# Nanobody substitutions against an archaeal PRC-barrel protein

The target is a PRC-barrel domain-containing protein from Archaea.

Target sequence: MDKEQVRMAIFGREILGNVVVDRTGAVMGSLIDLSFDLNTGLISELLVEVEAGLDPSALPFEHAGRSVKIPGTAVARIAENIHLNV

Starting nanobody, numbered sequentially along the chain: QVQLVESGGGLVQAGGSLRLSCAASGRTDDTYYYGWFRQAPGKEREFVAAIRWSDGKTYYADSVKGRFTISRDNAKNTVYLQMNSLKPEDTAVYYCAAKLGIVGYNRPERYDYWGQGTQVTVSS

Folding the sequences together gives this model.
Amino acid sequence: MDKEQVRMAIFGREILGNVVVDRTGAVMGSLIDLSFDLNTGLISELLVEVEAGLDPSALPFEHAGRSVKIPGTAVARIAENIHLNV
Amino acid sequence: QVQLVESGGGLVQAGGSLRLSCAASGRTDDTYYYGWFRQAPGKEREFVAAIRWSDGKTYYADSVKGRFTISRDNAKNTVYLQMNSLKPEDTAVYYCAAKLGIVGYNRPERYDYWGQGTQVTVSS
């Protein structure tokens, strides 16, 4: 991926496995999957596997096992990492 | 910027109690957790307790669970640590800390602002 090129969109496969960080840059986990609103086609949630050693229940998101569901509205930007606004 | 000032430390006999206070000032609106950490001479700073700002949920290290209680007074921007049934191994400098991000409530390297510390000494 050419870092000098400004991209307005990306394919979902290209960001699967990418690191998710909170607004201070602390690693939360890695992206497993995306969900979509079936009426609009927009991204609804990010499914994230929480980093080893972190307690998923301490995060402000719905969790199941080691995974959390992060609403798309919590994403501040997508670059090398997926940055949250929280 | 967040400034944190601890108070309430001192010398107490084993089995006794102390209440620590941490007054927060400055731009506190973005703080997600407040935490208490402690450091004994020659040891690394260790997690004691944390409180989540939004809903008051609390977290404790196993070594203090059932004996220590973290709480807050939102109107005063103050966090407390009630320490009961104190033991000599609780002797340490206790630090209040504030955390802006949601990851790592028990990780000192994830806390953004720190107080100066207050000494707690528990004599046998």

All structures and binding effects here come from computation, not measurement.

## The loops facing target Arg23

Round 1 changes the nanobody's leucine 100 to aspartate and arginine 107 to leucine, and predicted affinity falls. Both sit in CDR3, where Leu100 hydrogen-bonds through its backbone to target Arg23 and Arg107 grazes target Gly53 and Leu54. The variant has no reliable pose, so its contacts cannot be read, and either substitution could be responsible.

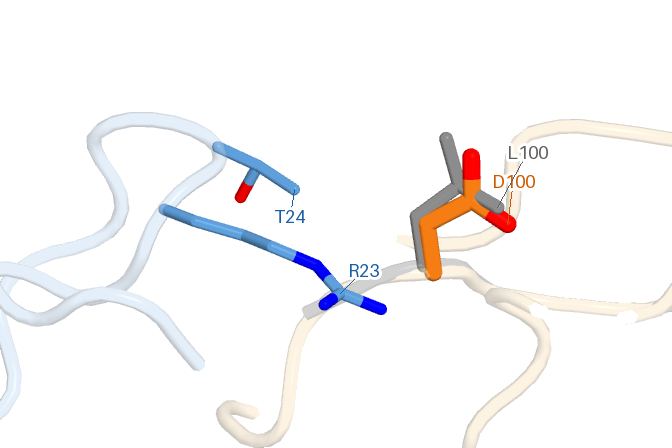
Leucine 100 to aspartate near target Arg23 and Thr24, with the old side chain gray, the new one orange and target residues blue. In every panel, a dashed line is a polar contact in that particular model; the description keeps to bonds found in a majority of the models.

Round 2, aspartate 30 to glycine with tyrosine 105 to phenylalanine, is predicted to diminish binding. In CDR1, Asp30 rests against target Arg23 and bonds to it through the backbone, while Tyr105 in CDR3 lies on target Ala58. Glycine removes a negative charge beside the arginine and may loosen the loop, though the pose is too uncertain to confirm this.

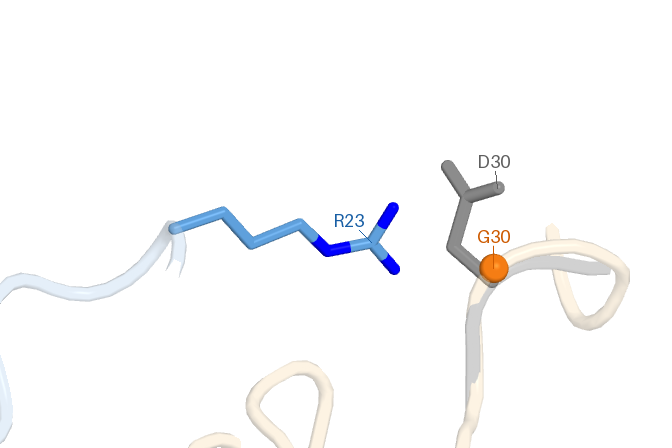
Aspartate 30 to glycine, beside target Arg23.

In round 3, glycine 101 to phenylalanine alone makes predicted affinity fall sharply. Gly101 in CDR3 brushes target Asp22 and Thr24. No clear pose emerges, which suggests that the ring has no room here or that the loop needs glycine's backbone freedom.

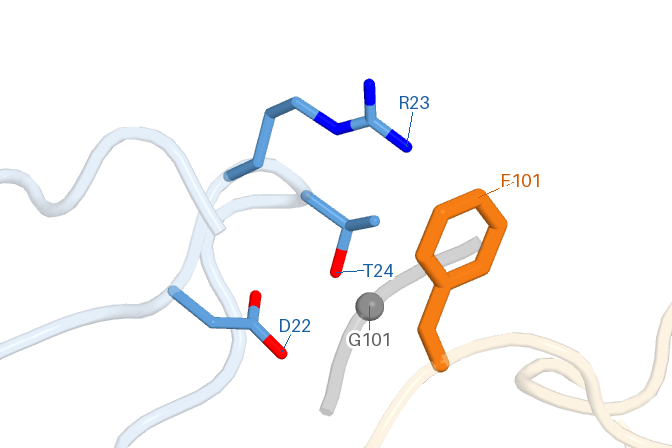
Glycine 101 to phenylalanine, near target Asp22, Arg23 and Thr24.

## The CDR3 tip and its neighbors

Round 4 pairs aspartate 30 to tryptophan with isoleucine 102 to arginine, and is predicted to diminish binding greatly. Nanobody Ile102 bonds through its backbone to target Asp22 and nestles against target Met28, Leu59, Pro60, Phe61 and Val86. Burying a charge in that greasy patch is probably costly, but Asp30 is also gone and the binding mode is unresolved.

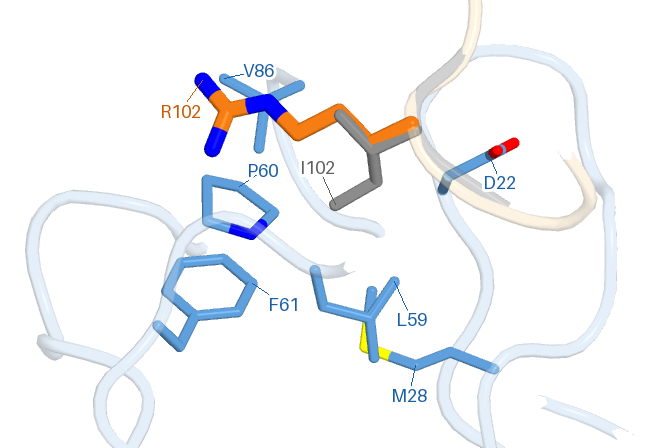
Isoleucine 102 to arginine, overlaid on the earlier design's pose among target Asp22, Met28, Leu59, Pro60, Phe61 and Val86.

Predicted affinity falls steeply in round 5, with glycine 104 to arginine and arginine 107 to asparagine. Nanobody Gly104 has no lasting contact with the target and Arg107 only a faint one, so contacts do not explain the result. The variant cannot be placed reliably, perhaps because glycine helps shape CDR3.

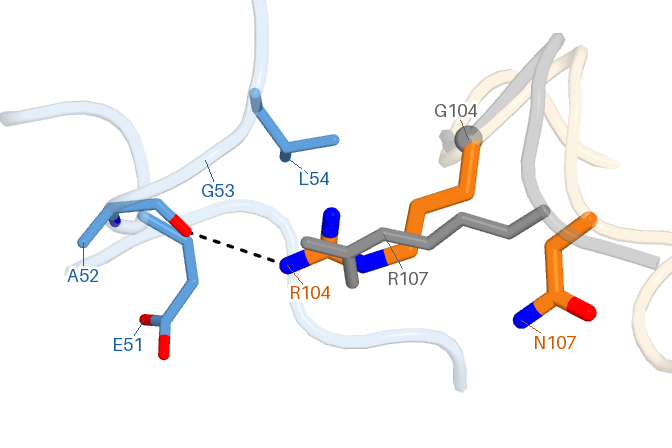
Glycine 104 to arginine and arginine 107 to asparagine, near target Glu51, Ala52, Gly53 and Leu54.

Round 6 takes tyrosine 59 to isoleucine and isoleucine 102 to leucine, and predicted affinity again falls a long way, leaving the starting nanobody as the best design so far. Tyr59 in CDR2 leans on target Ala58. Leucine keeps position 102 hydrophobic but branches differently and might fit the patch less well. Without a trustworthy pose, the two effects remain tangled.

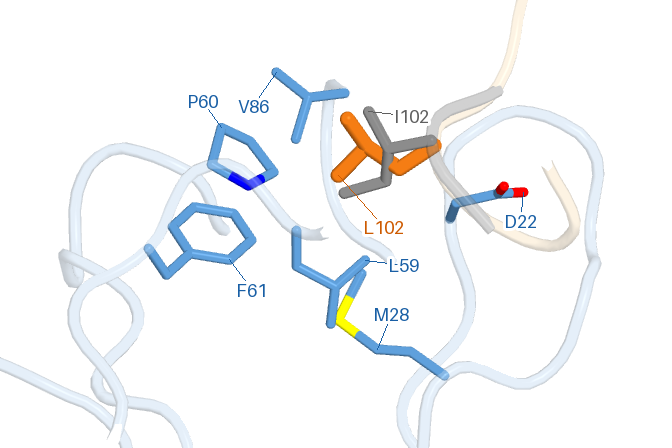
Isoleucine 102 to leucine, among target Asp22, Met28, Leu59, Pro60, Phe61 and Val86.

## Between target Arg23 and Pro60

Round 7, tyrosine 32 to aspartate with tyrosine 105 to alanine, is predicted to boost binding greatly, and both substitutions are carried forward. Tyr32 in CDR1 lies against target Pro60, whereas Asp32 forms a salt bridge with target Arg23. Nanobody Ala105 only skims target Ala58, where the tyrosine packed.

The neighbors adjust too. Nanobody Arg52 gives up its hydrogen bond to the backbone of target Ala58 and settles on target Pro60. Asp30 stops packing against target Arg23, and Ile102 against target Leu59. The new charge pair is a plausible source of the gain, but removing bulk at 105 may also help.

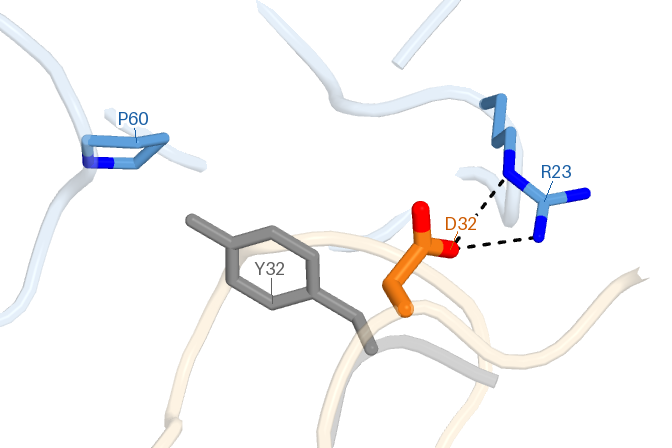
Tyrosine 32 to aspartate, with target Arg23 and Pro60.

With aspartate 32 to asparagine and asparagine 106 to proline in round 8, predicted affinity falls heavily. Asparagine resembles aspartate in size but lacks the charge for a salt bridge to target Arg23. Asn106 in CDR3 only brushes target Ala58, though proline could distort the loop. Either might explain why no dependable pose appears.

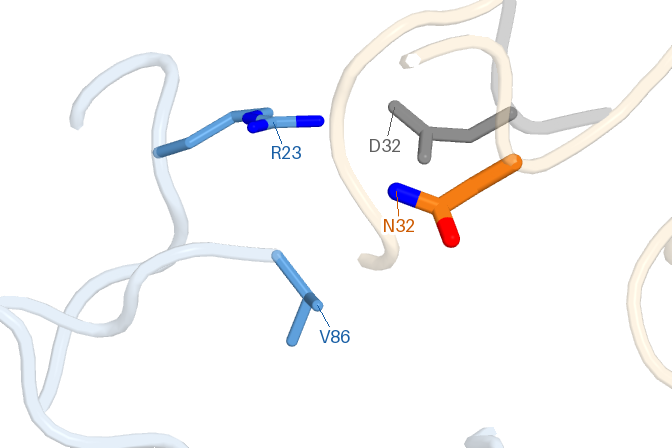
Aspartate 32 to asparagine, near target Arg23 and Val86.

Round 9 tries tyrosine 59 to histidine and glycine 101 to alanine, which together are predicted to diminish binding severely. Histidine offers target Ala58 a smaller ring, and alanine adds a methyl where the nanobody runs past target Asp22, Arg23 and Thr24. The pose is uncertain, but round 3 makes position 101 a suspect.

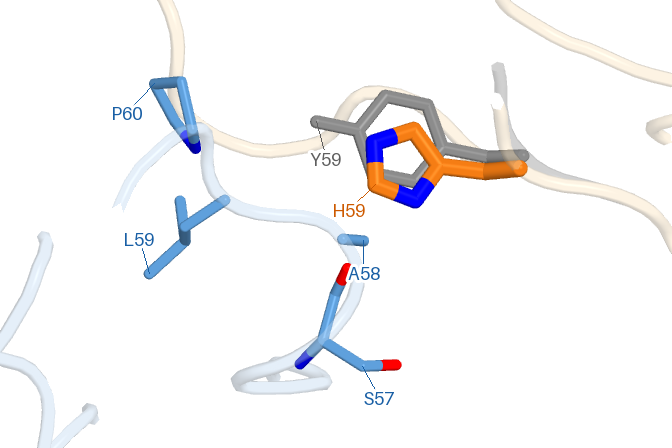
Tyrosine 59 to histidine, beside target Ser57, Ala58, Leu59 and Pro60.

Tyrosine 33 to asparagine and arginine 52 to lysine make up round 10, and predicted affinity falls markedly. In the best design so far, Tyr33 lightly touches target Ala58 and Pro60, and Arg52 rests on that proline. No convincing pose remains. Since lysine keeps the charge, the loss may involve arginine's flat guanidinium group or the tyrosine ring's support of nearby loops.

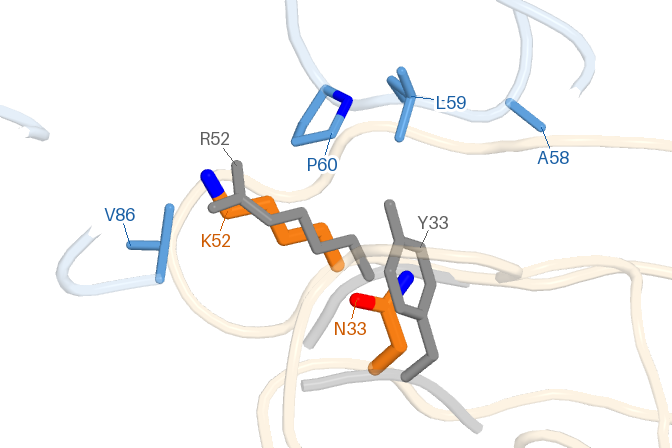
Arginine 52 to lysine and tyrosine 33 to asparagine, near target Ala58, Leu59, Pro60 and Val86.

## Around the target's Gly53 to Ala58 stretch

Round 11 changes only valine 103 to phenylalanine and is predicted to diminish binding drastically. Val103 in CDR3 makes a backbone hydrogen bond to target Asp22 and fits against that residue and target Ala26, Val27, Met28 and Leu54. The variant finds no clear placement, probably because a ring overfills a site suited to valine.

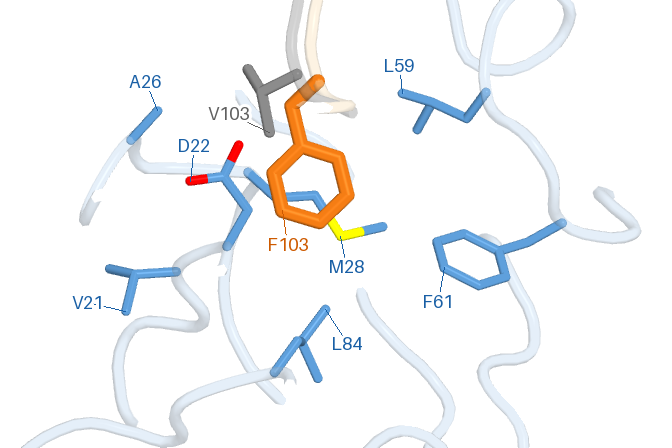
Valine 103 to phenylalanine, among target Val21, Asp22, Ala26, Met28, Leu59, Phe61 and Leu84.

In round 12, arginine 107 to isoleucine makes predicted affinity rise, and this becomes the best design so far. Both side chains merely graze target Gly53 and Leu54, so no new contact explains the gain. An uncharged, less flexible residue may suit this nonpolar edge better.

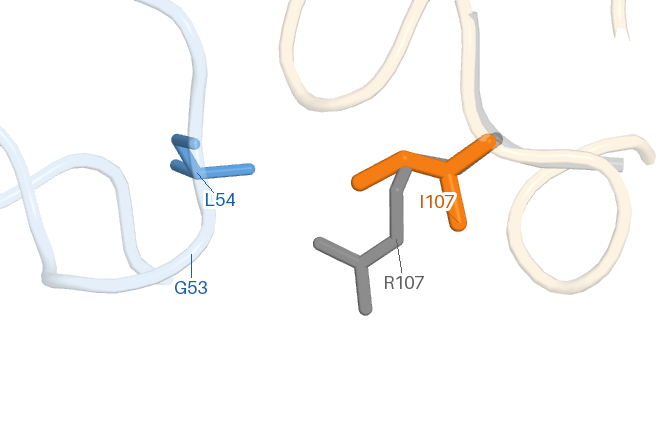
Arginine 107 to isoleucine, beside target Gly53 and Leu54.

Round 13 combines tyrosine 59 to asparagine with isoleucine 107 to leucine. The pair is predicted to boost binding and is kept. Nanobody Tyr59 by now packs against target Ser57 and Ala58, and Asn59 trades this for a hydrogen bond to the Ser57 backbone, a natural partner for a short amide. Leu107 keeps the same faint contacts as isoleucine. The new bond may account for the gain, though it is not tested alone.

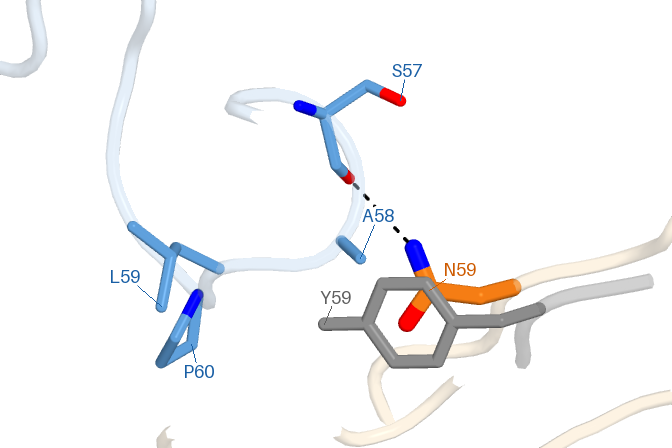
Tyrosine 59 to asparagine, beside target Ser57, Ala58, Leu59 and Pro60.

## Contacts across the three loops

Predicted affinity falls sharply in round 14, with aspartate 30 to proline and arginine 52 to asparagine. In the best design so far, Asp30 has both a salt bridge and a backbone hydrogen bond to target Arg23. Pro30 keeps the backbone bond and packs against the arginine, but cannot pair with its charge. Nanobody Asn52 scarcely reaches target Pro60, on which Arg52 rested.

Meanwhile, nanobody Tyr33 gains a hydrogen bond to the backbone of target Ala58, and Asn59 packs on the same alanine. These additions apparently do not make up for the losses.

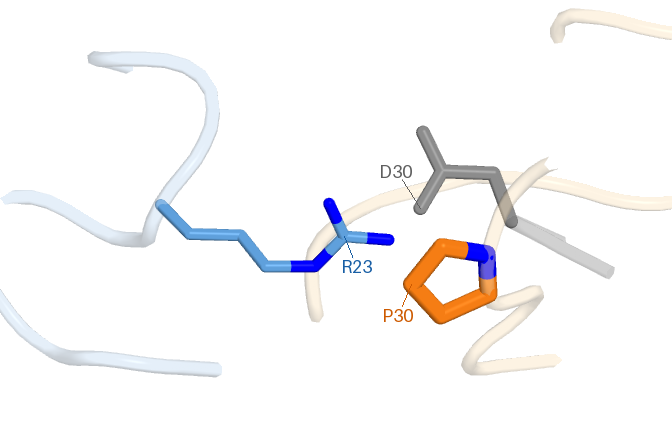
Aspartate 30 to proline, beside target Arg23.

Round 15, isoleucine 102 to arginine with alanine 105 to leucine, is predicted to diminish binding greatly. Arginine again replaces the nanobody residue that fills the hydrophobic patch around target Met28 and Phe61, while leucine restores bulk near target Ala58. With no reliable pose, the resemblance to round 4 only suggests that the patch disfavors charge.

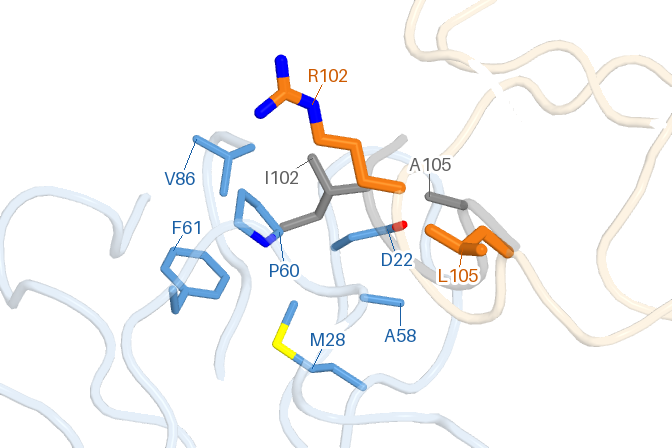
Isoleucine 102 to arginine and alanine 105 to leucine, with target Asp22, Met28, Ala58, Pro60, Phe61 and Val86.

Round 16 changes asparagine 59 to valine and glycine 101 to tyrosine, and predicted affinity falls steeply. Valine's side chain cannot hydrogen-bond to target Ser57, and tyrosine puts a ring beside target Asp22 to Thr24, as phenylalanine did in round 3. The pose is unresolved, and both substitutions may contribute.

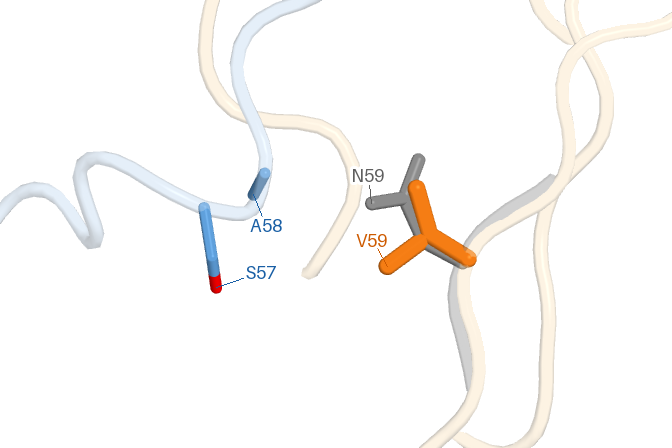
Asparagine 59 to valine, overlaid on the earlier design's pose beside target Ser57 and Ala58.

In round 17, glycine 101 to alanine with isoleucine 102 to methionine is predicted to diminish binding severely. Methionine is hydrophobic but longer and floppier than the isoleucine lying against target Met28, Pro60, Phe61 and Val86. Alanine may crowd or strain the loop next door. No dependable pose separates these possibilities.

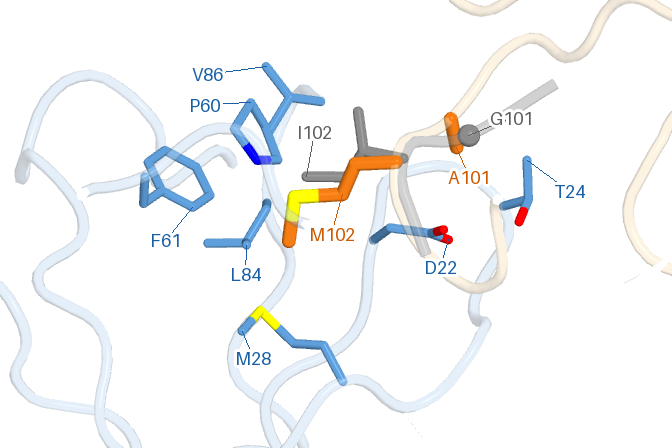
Isoleucine 102 to methionine and glycine 101 to alanine, near target Asp22, Thr24, Met28, Pro60, Phe61, Leu84 and Val86.

## What this target wants from a binder

The best design overall comes from round 13 and carries Asp32, Asn59, Ala105 and Leu107. Its modelled interface is confident, and its predicted affinity is far above that of the starting nanobody.

Final sequence: QVQLVESGGGLVQAGGSLRLSCAASGRTDDTDYYGWFRQAPGKEREFVAAIRWSDGKTNYADSVKGRFTISRDNAKNTVYLQMNSLKPEDTAVYYCAAKLGIVGANLPERYDYWGQGTQVTVSS

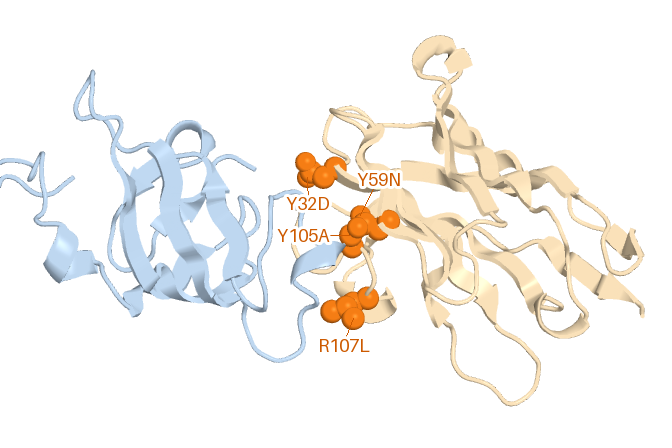
The final complex, with the target pale blue, the nanobody pale orange and side chains that differ from the start as orange spheres.

The predictions favor a CDR3 tip with compact, branched hydrophobic residues. Nanobody Ile102 sits against target Met28, Pro60, Phe61 and Val86, Val103 sits against target Ala26 to Met28 and Leu54, and both backbones bond to target Asp22. The flanking glycines at 101 and 104 seem best kept.

Around that core, the predictions favor aspartates at nanobody positions 30 and 32 to pair with target Arg23, and Asn59 to bond to the backbone of target Ser57. Nanobody Arg52 and Lys57 cover target Pro60, and Asn106 rests on target Ala58. Alanine suffices at 105, and an aliphatic residue suits 107.

The clearest things to avoid are aromatic rings at nanobody positions 101 and 103, where single substitutions are predicted to diminish binding greatly. Replacing Ile102 or Arg52, or removing either CDR1 aspartate at 30 or 32, also looks unfavorable, although that evidence comes only from paired substitutions.